# Mutating a nanobody against the ferric uptake regulation protein

Target, ferric uptake regulation protein from Nitrosomonadaceae: MERNTRQRNAILGVITEAGRPLSTQEILVEGQAAVPSLSIATVYRTLKDLITEGWIVPVKLPGEADRYELTKLGKHYHFKCSSCSKVFDIHERIKNNNLPAPADFIVESYDLILYGRCSECVPKPGGTEPGVAKHLV

Starting nanobody, numbered sequentially like the target: EVQLVESGGGLVQPGGSLRLSCAASGYTDSIVFMGWYRQAPGKGREFVAAINRRGSTRYADSVKGRFTISRDNSKNTVYLQMNSLRAEDTAVYYCAAYDSYRGRYAYWGQGTQVTVSS

Structure prediction before any mutation:
Amino acid sequence: MERNTRQRNAILGVITEAGRPLSTQEILVEGQAAVPSLSIATVYRTLKDLITEGWIVPVKLPGEADRYELTKLGKHYHFKCSSCSKVFDIHERIKNNNLPAPADFIVESYDLILYGRCSECVPKPGGTEPGVAKHLV
Amino acid sequence: EVQLVESGGGLVQPGGSLRLSCAASGYTDSIVFMGWYRQAPGKGREFVAAINRRGSTRYADSVKGRFTISRDNSKNTVYLQMNSLRAEDTAVYYCAAYDSYRGRYAYWGQGTQVTVSS
């Protein structure tokens, strides 16, 4: 019981401090700083419980393994970096006077996922040349 | 704009009890949970307890079974009932609110001192 409490607090603490959706591998690595014996099986089990209890939600992206973030109030959208594979929240709402919908269609909802390079992966002008470019998860 | 005001700290003997209160004003729908952190002299801030909007609670190992977090939505107030207090519970206790829109602990109280000594 106490070890389960420590494991749960480590996992939720990692997600809380990240401020963005995390993969299970990111959660495992960061959680092992506090609980070195933390296993991937425990991470999956704990994430399931935390979802049921309303602490976190899965972030689903087409063709991607789920990420996990704290439960949000209201709609928000996501940015995936094509270079490092990290996922970020889009904190501001997209100004959108017109959604591209056919005439006489009623839009009831939409999703938005942006793909590109995050600020850490954008090439810097006149700076150090990147080595062999390789996109990693 | 959310403001958090703590109260209820003080001096108490080991084994005693205190109840901390955190009154929130301007509380918004973007706050996904509220909780308590504490900081002993010369140490970093550590998690104590949290409660989410569904009423689910979390506790640090060191306080589980002794402390109880609760809330009164009609007063926008979160409480921390601290029982069986020990010398190691001596710290400044901070109320905090996590803002999901900002993705961080955006709101903190100024802290209330809890001292456990004979």

All structures and effects on binding described here come from computer prediction rather than laboratory measurement.

## CDR2 and its partner loop CDR3

Step 1. Will p.Ala50Gly let the binder engage the target more strongly? In the parent sequence, meaning the best design so far, Ala50 of CDR2 rests against target Trp55.

Prediction: No, far less strongly. The model cannot place the variant reliably. Glycine removes a methyl group from beside the tryptophan ring and may also loosen the backbone.

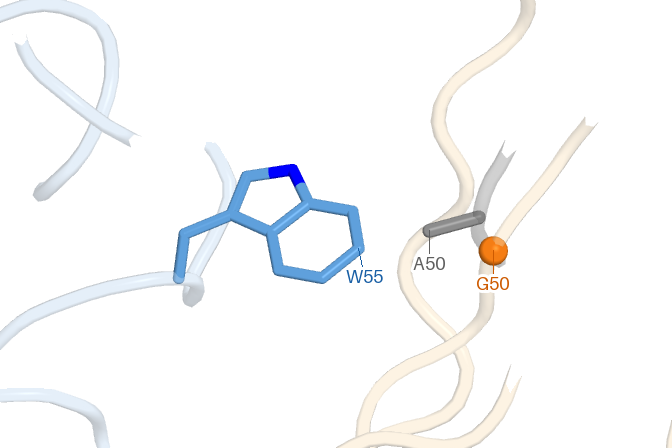
The p.Ala50Gly site beside target Trp55, with the old side chain gray, the new one orange and target residues blue. In every panel, a dashed line is a polar contact in that particular model; the text goes by what most predictions agree on, which may be fewer bonds.

Step 2. Would p.Asn52Tyr hurt the binder's grip? Asn52 in CDR2 hydrogen-bonds to the backbone of target Glu53 and lies against target Trp55.

Prediction: Yes, it would weaken binding greatly. No convincing complex emerges. A bulky ring probably cannot reproduce the short amide's fit and hydrogen bond.

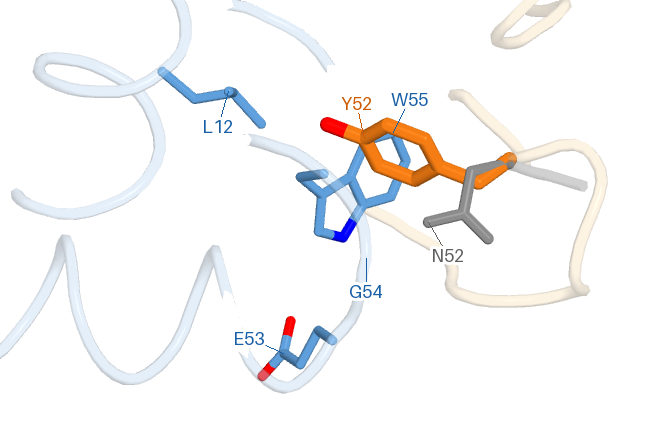
The p.Asn52Tyr variant overlaid on the parent's pose, with target Leu12, Glu53, Gly54 and Trp55.

Step 3. What do p.Tyr59His and p.Ser100Glu together do to binding strength? The backbone of Tyr59 in CDR2 bonds to target Asn9, while Ser100 in CDR3 touches target Lys72 and bonds to it through its own backbone.

Prediction: Binding strength increases, and both mutations enter the parent sequence. His59 keeps the bond to target Asn9. Glu100 loses the bond to target Lys72, but touches both Lys72 and Leu73 and bonds to the latter's backbone. Its longer reach may help, though neither mutation can be credited separately.

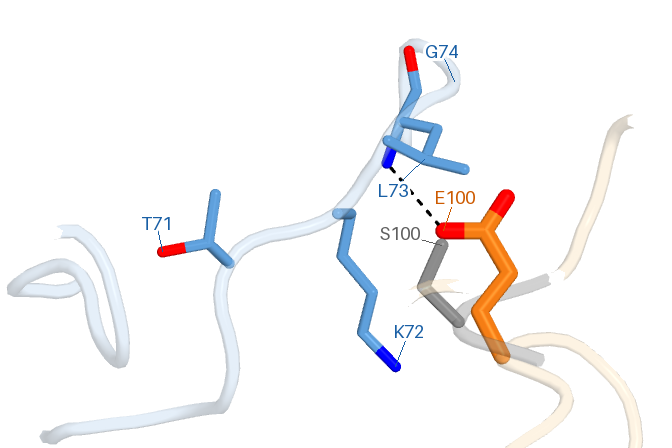
The p.Ser100Glu site with target Thr71, Lys72, Leu73 and Gly74.

Step 4. Tighter or looser binding after p.Asn52Gly with p.Thr57Ala? Asn52 now bonds to the backbone of target Glu53 and Gly54 and touches Trp55. Thr57, also in CDR2, only grazes target Arg8 and Trp55.

Prediction: Much looser, with no dependable binding arrangement. Losing the asparagine's bonds is a plausible cause, but the threonine replacement could contribute too.

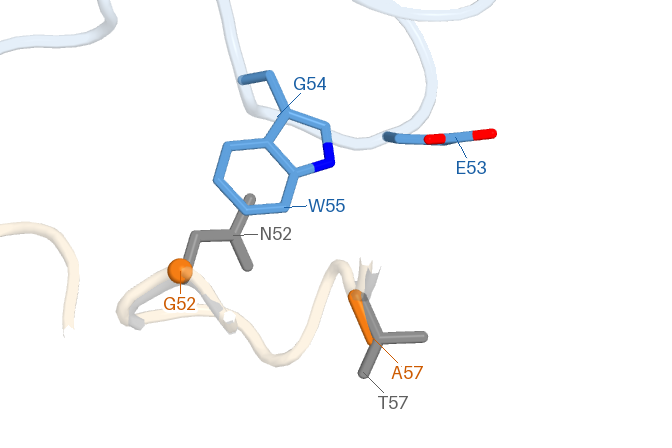
The p.Asn52Gly and p.Thr57Ala variant overlaid on the parent's pose, with target Glu53, Gly54 and Trp55.

Step 5. Could you tell me whether p.Ile51Pro improves affinity? Ile51 in CDR2 makes only faint contact with target Trp55.

Prediction: No, affinity drops sharply, and the binder's placement becomes uncertain. So small a contact hardly explains this. Isoleucine may instead support the loop in a way that proline cannot.

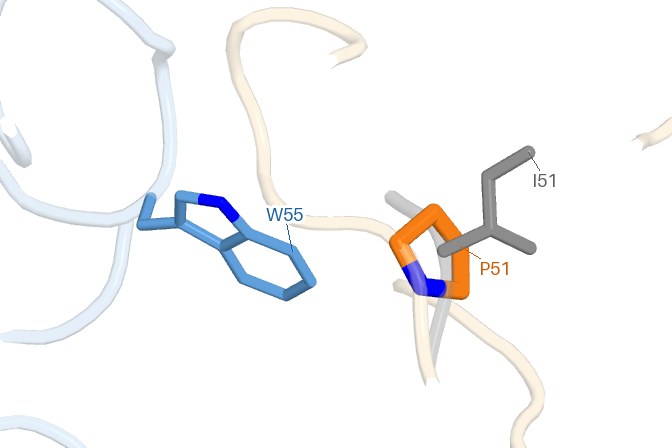
The p.Ile51Pro variant overlaid on the parent's pose, with target Trp55.

Step 6. Will p.Arg53Gly make the binder engage more strongly? The binder's Arg53, in CDR2, leans on target Leu73.

Prediction: No, far less strongly, and no trustworthy complex is found. Arginine's hydrocarbon stem can cover a leucine, so glycine probably sacrifices useful packing while adding flexibility.

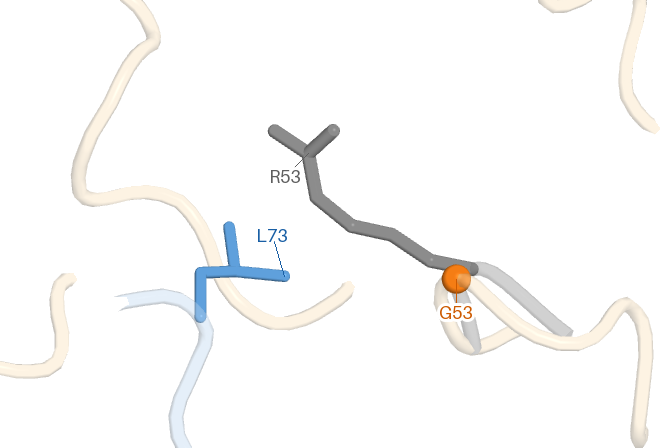
The p.Arg53Gly site with target Leu73.

Step 7. Would p.Asn52Glu harm the binder's hold? Asn52 still bonds to the backbone of target Glu53 and Gly54, beside Trp55.

Prediction: Yes, it would weaken binding severely. The model settles on no reliable arrangement. Glutamate is longer, negatively charged and unable to donate a side-chain hydrogen bond, which likely suits the target's backbone oxygens poorly.

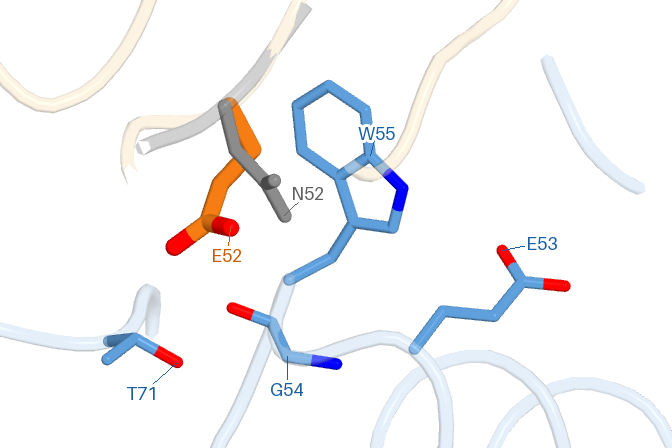
The p.Asn52Glu variant overlaid on the parent's pose, with target Glu53, Gly54, Trp55 and Thr71.

## CDR1 near the target's Leu73

Step 8. How does p.Ile31Ser affect binding strength? Ile31 in CDR1 just brushes target Leu73.

Prediction: Binding strength decreases. Serine brushes the same leucine. In CDR3, Tyr105 gains contact with target Thr16 while Tyr98 loses its bond to that residue's backbone. These shifts offer no clear explanation, though isoleucine's bulk may help shape CDR1.

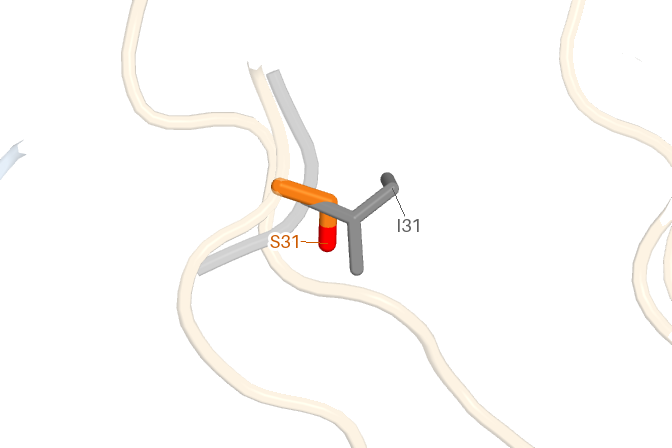
The p.Ile31Ser site, with no target residue near enough to be drawn.

Step 9. Tighter or looser after p.Val32Asn? Val32 in CDR1 has only glancing contact with target Thr71 and Leu73.

Prediction: Tighter, and Asn32 joins the parent sequence. It bonds to the backbone of target Thr71 and packs against Leu73, while the binder's Phe33 gains contact with Thr71. An amide can satisfy exposed backbone as valine cannot, which apparently outweighs the loss of binder Tyr98's bond to target Thr16.

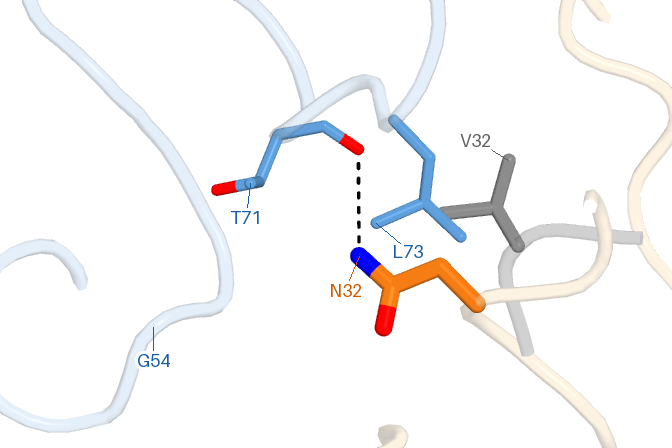
The p.Val32Asn site with target Gly54, Thr71 and Leu73.

## CDR3 and the base of CDR2

Step 10. Might I ask whether p.Gly103Ser improves affinity? Gly103 in CDR3 lies at the edge of contact with target Thr16 and Gly19.

Prediction: No, affinity falls steeply. Serine only skims target Gly19, Lys72, Asp89 and His91. Meanwhile the binder's Asn32, Phe33 and Ala50 lose their packing against target Leu73, Thr71 and Trp55, respectively. Serine may disturb the fit without reaching far enough to form compensating bonds.

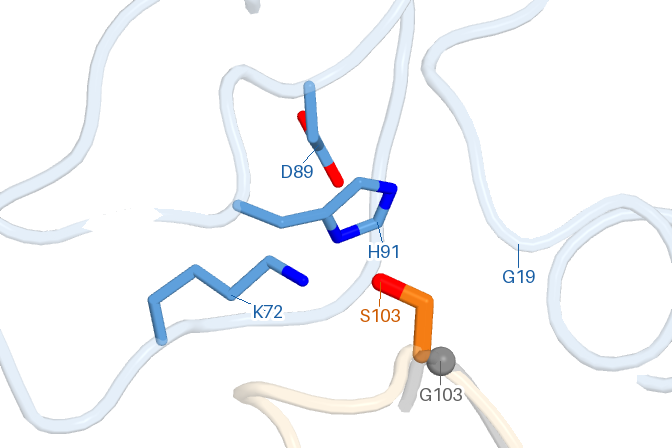
The p.Gly103Ser site with target Gly19, Lys72, Asp89 and His91.

Step 11. Will p.Tyr101Phe strengthen engagement with the target? Tyr101 in CDR3 lightly touches target His91.

Prediction: No, it binds about as strongly, so the parent keeps tyrosine. Phenylalanine packs against target His91, while the binder's Thr57 loses a backbone bond to target Arg8. The tyrosine hydroxyl seems dispensable.

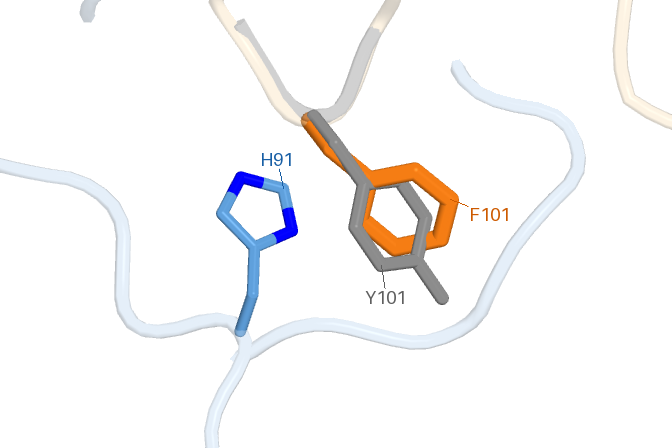
The p.Tyr101Phe site with target His91.

Step 12. Would p.Ile51Leu hurt the grip? Ile51 in CDR2 remains only marginally in contact with target Trp55.

Prediction: Yes, it would weaken binding greatly. Leucine makes the same faint contact, but the binder loses Phe33's packing against target Thr71, Ala50's against target Trp55, and Thr57's backbone bond to target Arg8. Taken with the proline result, this suggests isoleucine's particular branching positions its neighbors.

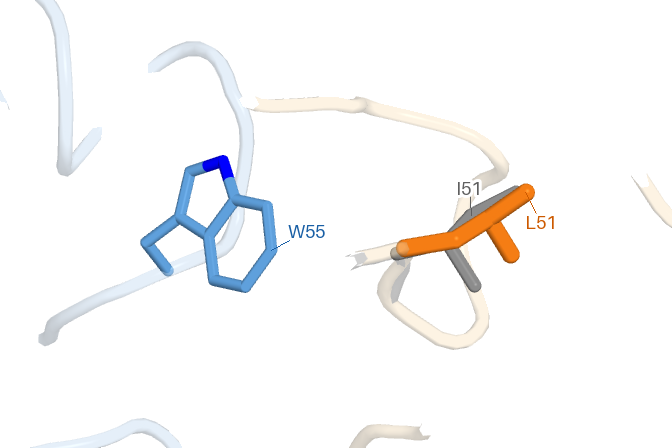
The p.Ile51Leu site with target Trp55.

Step 13. What is the impact of p.Gly103Asn on binding strength? The parent's Gly103 scarcely reaches target Thr16 and Gly19.

Prediction: Binding strength increases, and Asn103 is carried forward. It nestles against target Gly19, bonds to that residue's backbone, and also hydrogen-bonds to target Lys72 and Asp89. The binder's Glu100 gains a backbone bond to Lys72 as well. Asparagine both donates and accepts hydrogen bonds, and seems to span a gap that serine cannot.

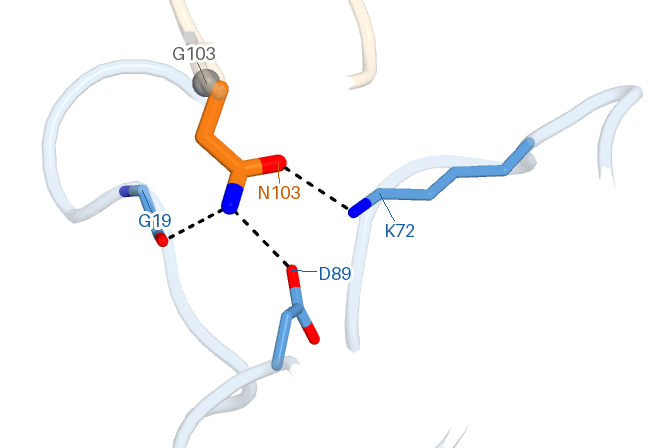
The p.Gly103Asn site with target Gly19, Lys72 and Asp89.

## Around the target's Trp55 and Gly19

Step 14. Tighter or looser binding with p.Asn52Asp? In this parent, Asn52 bonds to the backbone of target Glu53 and rests on Trp55.

Prediction: Far looser, with no credible placement on the target. Aspartate nearly matches asparagine's shape but trades its hydrogen-bond donor for a negative charge. Size alone therefore seems insufficient, and every replacement tried here lacks the amide.

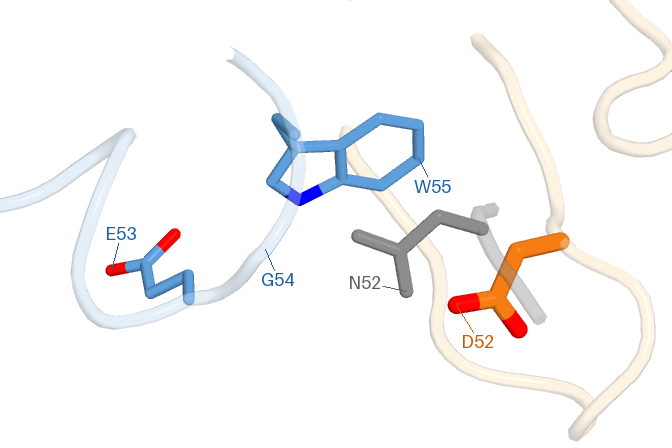
The p.Asn52Asp site with target Glu53, Gly54 and Trp55.

Step 15. Would you kindly say whether p.Ser56Ala improves affinity? Ser56 in CDR2 bonds to the backbone of target Glu53 and touches both Glu53 and Trp55.

Prediction: No, affinity is about steady, and serine stays. Alanine gives up the bond but preserves both packing contacts, suggesting that a compact fit matters more than the hydroxyl.

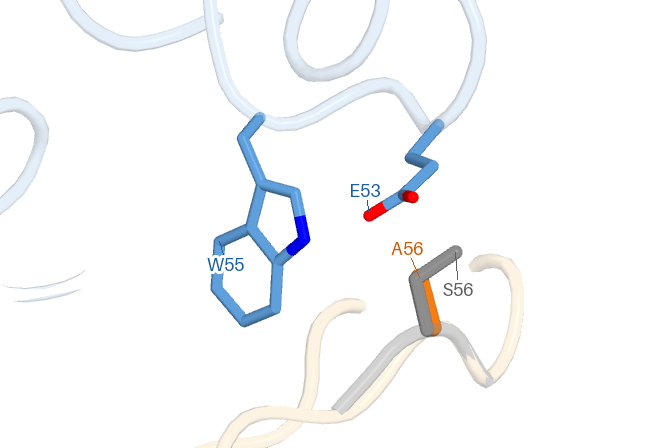
The p.Ser56Ala site with target Glu53 and Trp55.

Step 16. Will p.Ala50Thr with p.Asn103Gln let the binder engage more strongly? Ala50 sits against target Trp55, while Asn103 touches target Gly19 and bonds to Gly19, Lys72 and Asp89.

Prediction: No, far less strongly. Thr50 still meets target Trp55, and Gln103 retains the links to target Gly19 and Asp89. However, positions 103 and 100 both lose their bonds to target Lys72, although binder Tyr98 gains contact with target Thr16. Threonine may be too bulky or glutamine too long, and the pair leaves this unresolved.

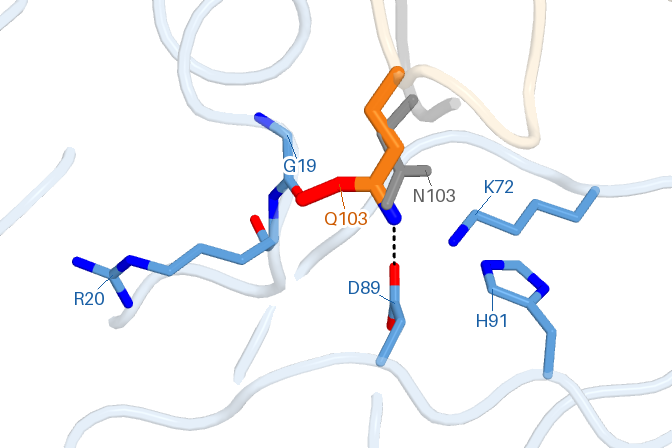
The p.Asn103Gln site with target Gly19, Arg20, Lys72, Asp89 and His91.

Step 17. Would p.Arg54Lys hurt the binder's grip? Arg54 in CDR2 lies against target Gly54.

Prediction: No, binding should hold steady, and the parent keeps arginine. Lysine swaps that contact for a bond to the backbone of target Thr52. Both side chains are long, flexible and positive, which may make them interchangeable here.

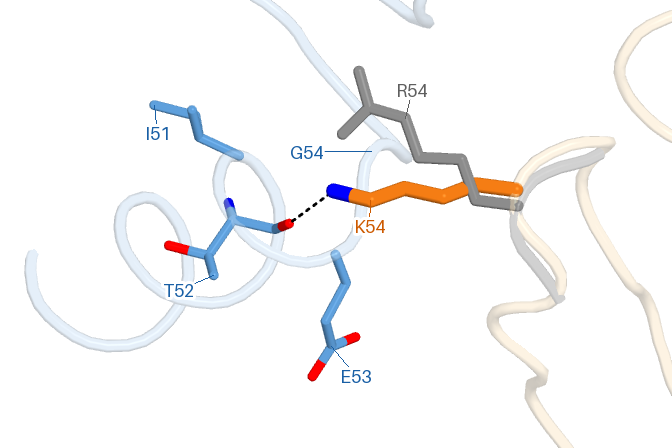
The p.Arg54Lys site with target Ile51, Thr52, Glu53 and Gly54.

## The whole interface

The best design carries p.Val32Asn, p.Tyr59His, p.Ser100Glu and p.Gly103Asn. It is predicted to bind far better than the starting nanobody, through a confidently modelled interface.

Its sequence: EVQLVESGGGLVQPGGSLRLSCAASGYTDSINFMGWYRQAPGKGREFVAAINRRGSTRHADSVKGRFTISRDNSKNTVYLQMNSLRAEDTAVYYCAAYDEYRNRYAYWGQGTQVTVSS

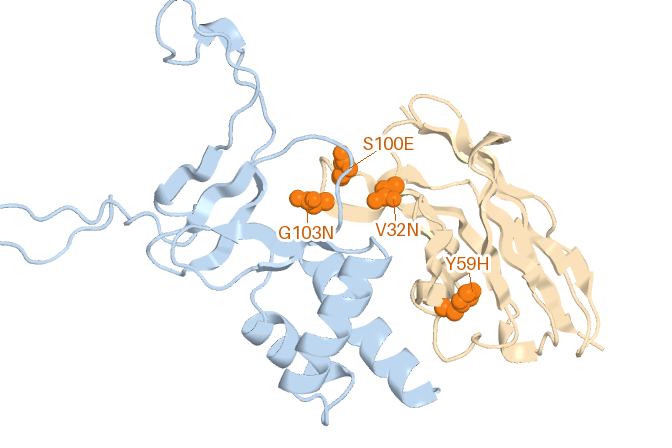
The final complex, with the target pale blue, the binder pale orange and the changed side chains as orange spheres.

The predictions favor a close fit around target Trp55, supplied by the binder's Phe33, Ala50, Asn52, Ser56 and Arg58. Position 52 appears to need a short, neutral amide, with Ile51 supporting the loop and Arg53 covering target Leu73. At the target's first helix, binder residues 57 and 59 offer backbone bonds, and framework Asp61 forms a salt bridge with target Arg6.

The modelled gains favor polar side chains of suitable reach: Asn32 for the backbone of target Thr71, and Asn103 for target Gly19, Lys72 and Asp89. Glu100 bonds to the backbone of target Leu73 and Gly74, though its benefit is seen only together with His59.

The predictions tolerate lysine at binder position 54, alanine at 56 and phenylalanine at 101. They argue against glycine at 50 or 53, serine at 31 or 103, proline or leucine at 51, combining Thr50 with Gln103, and any bulky or acidic substitute for Asn52.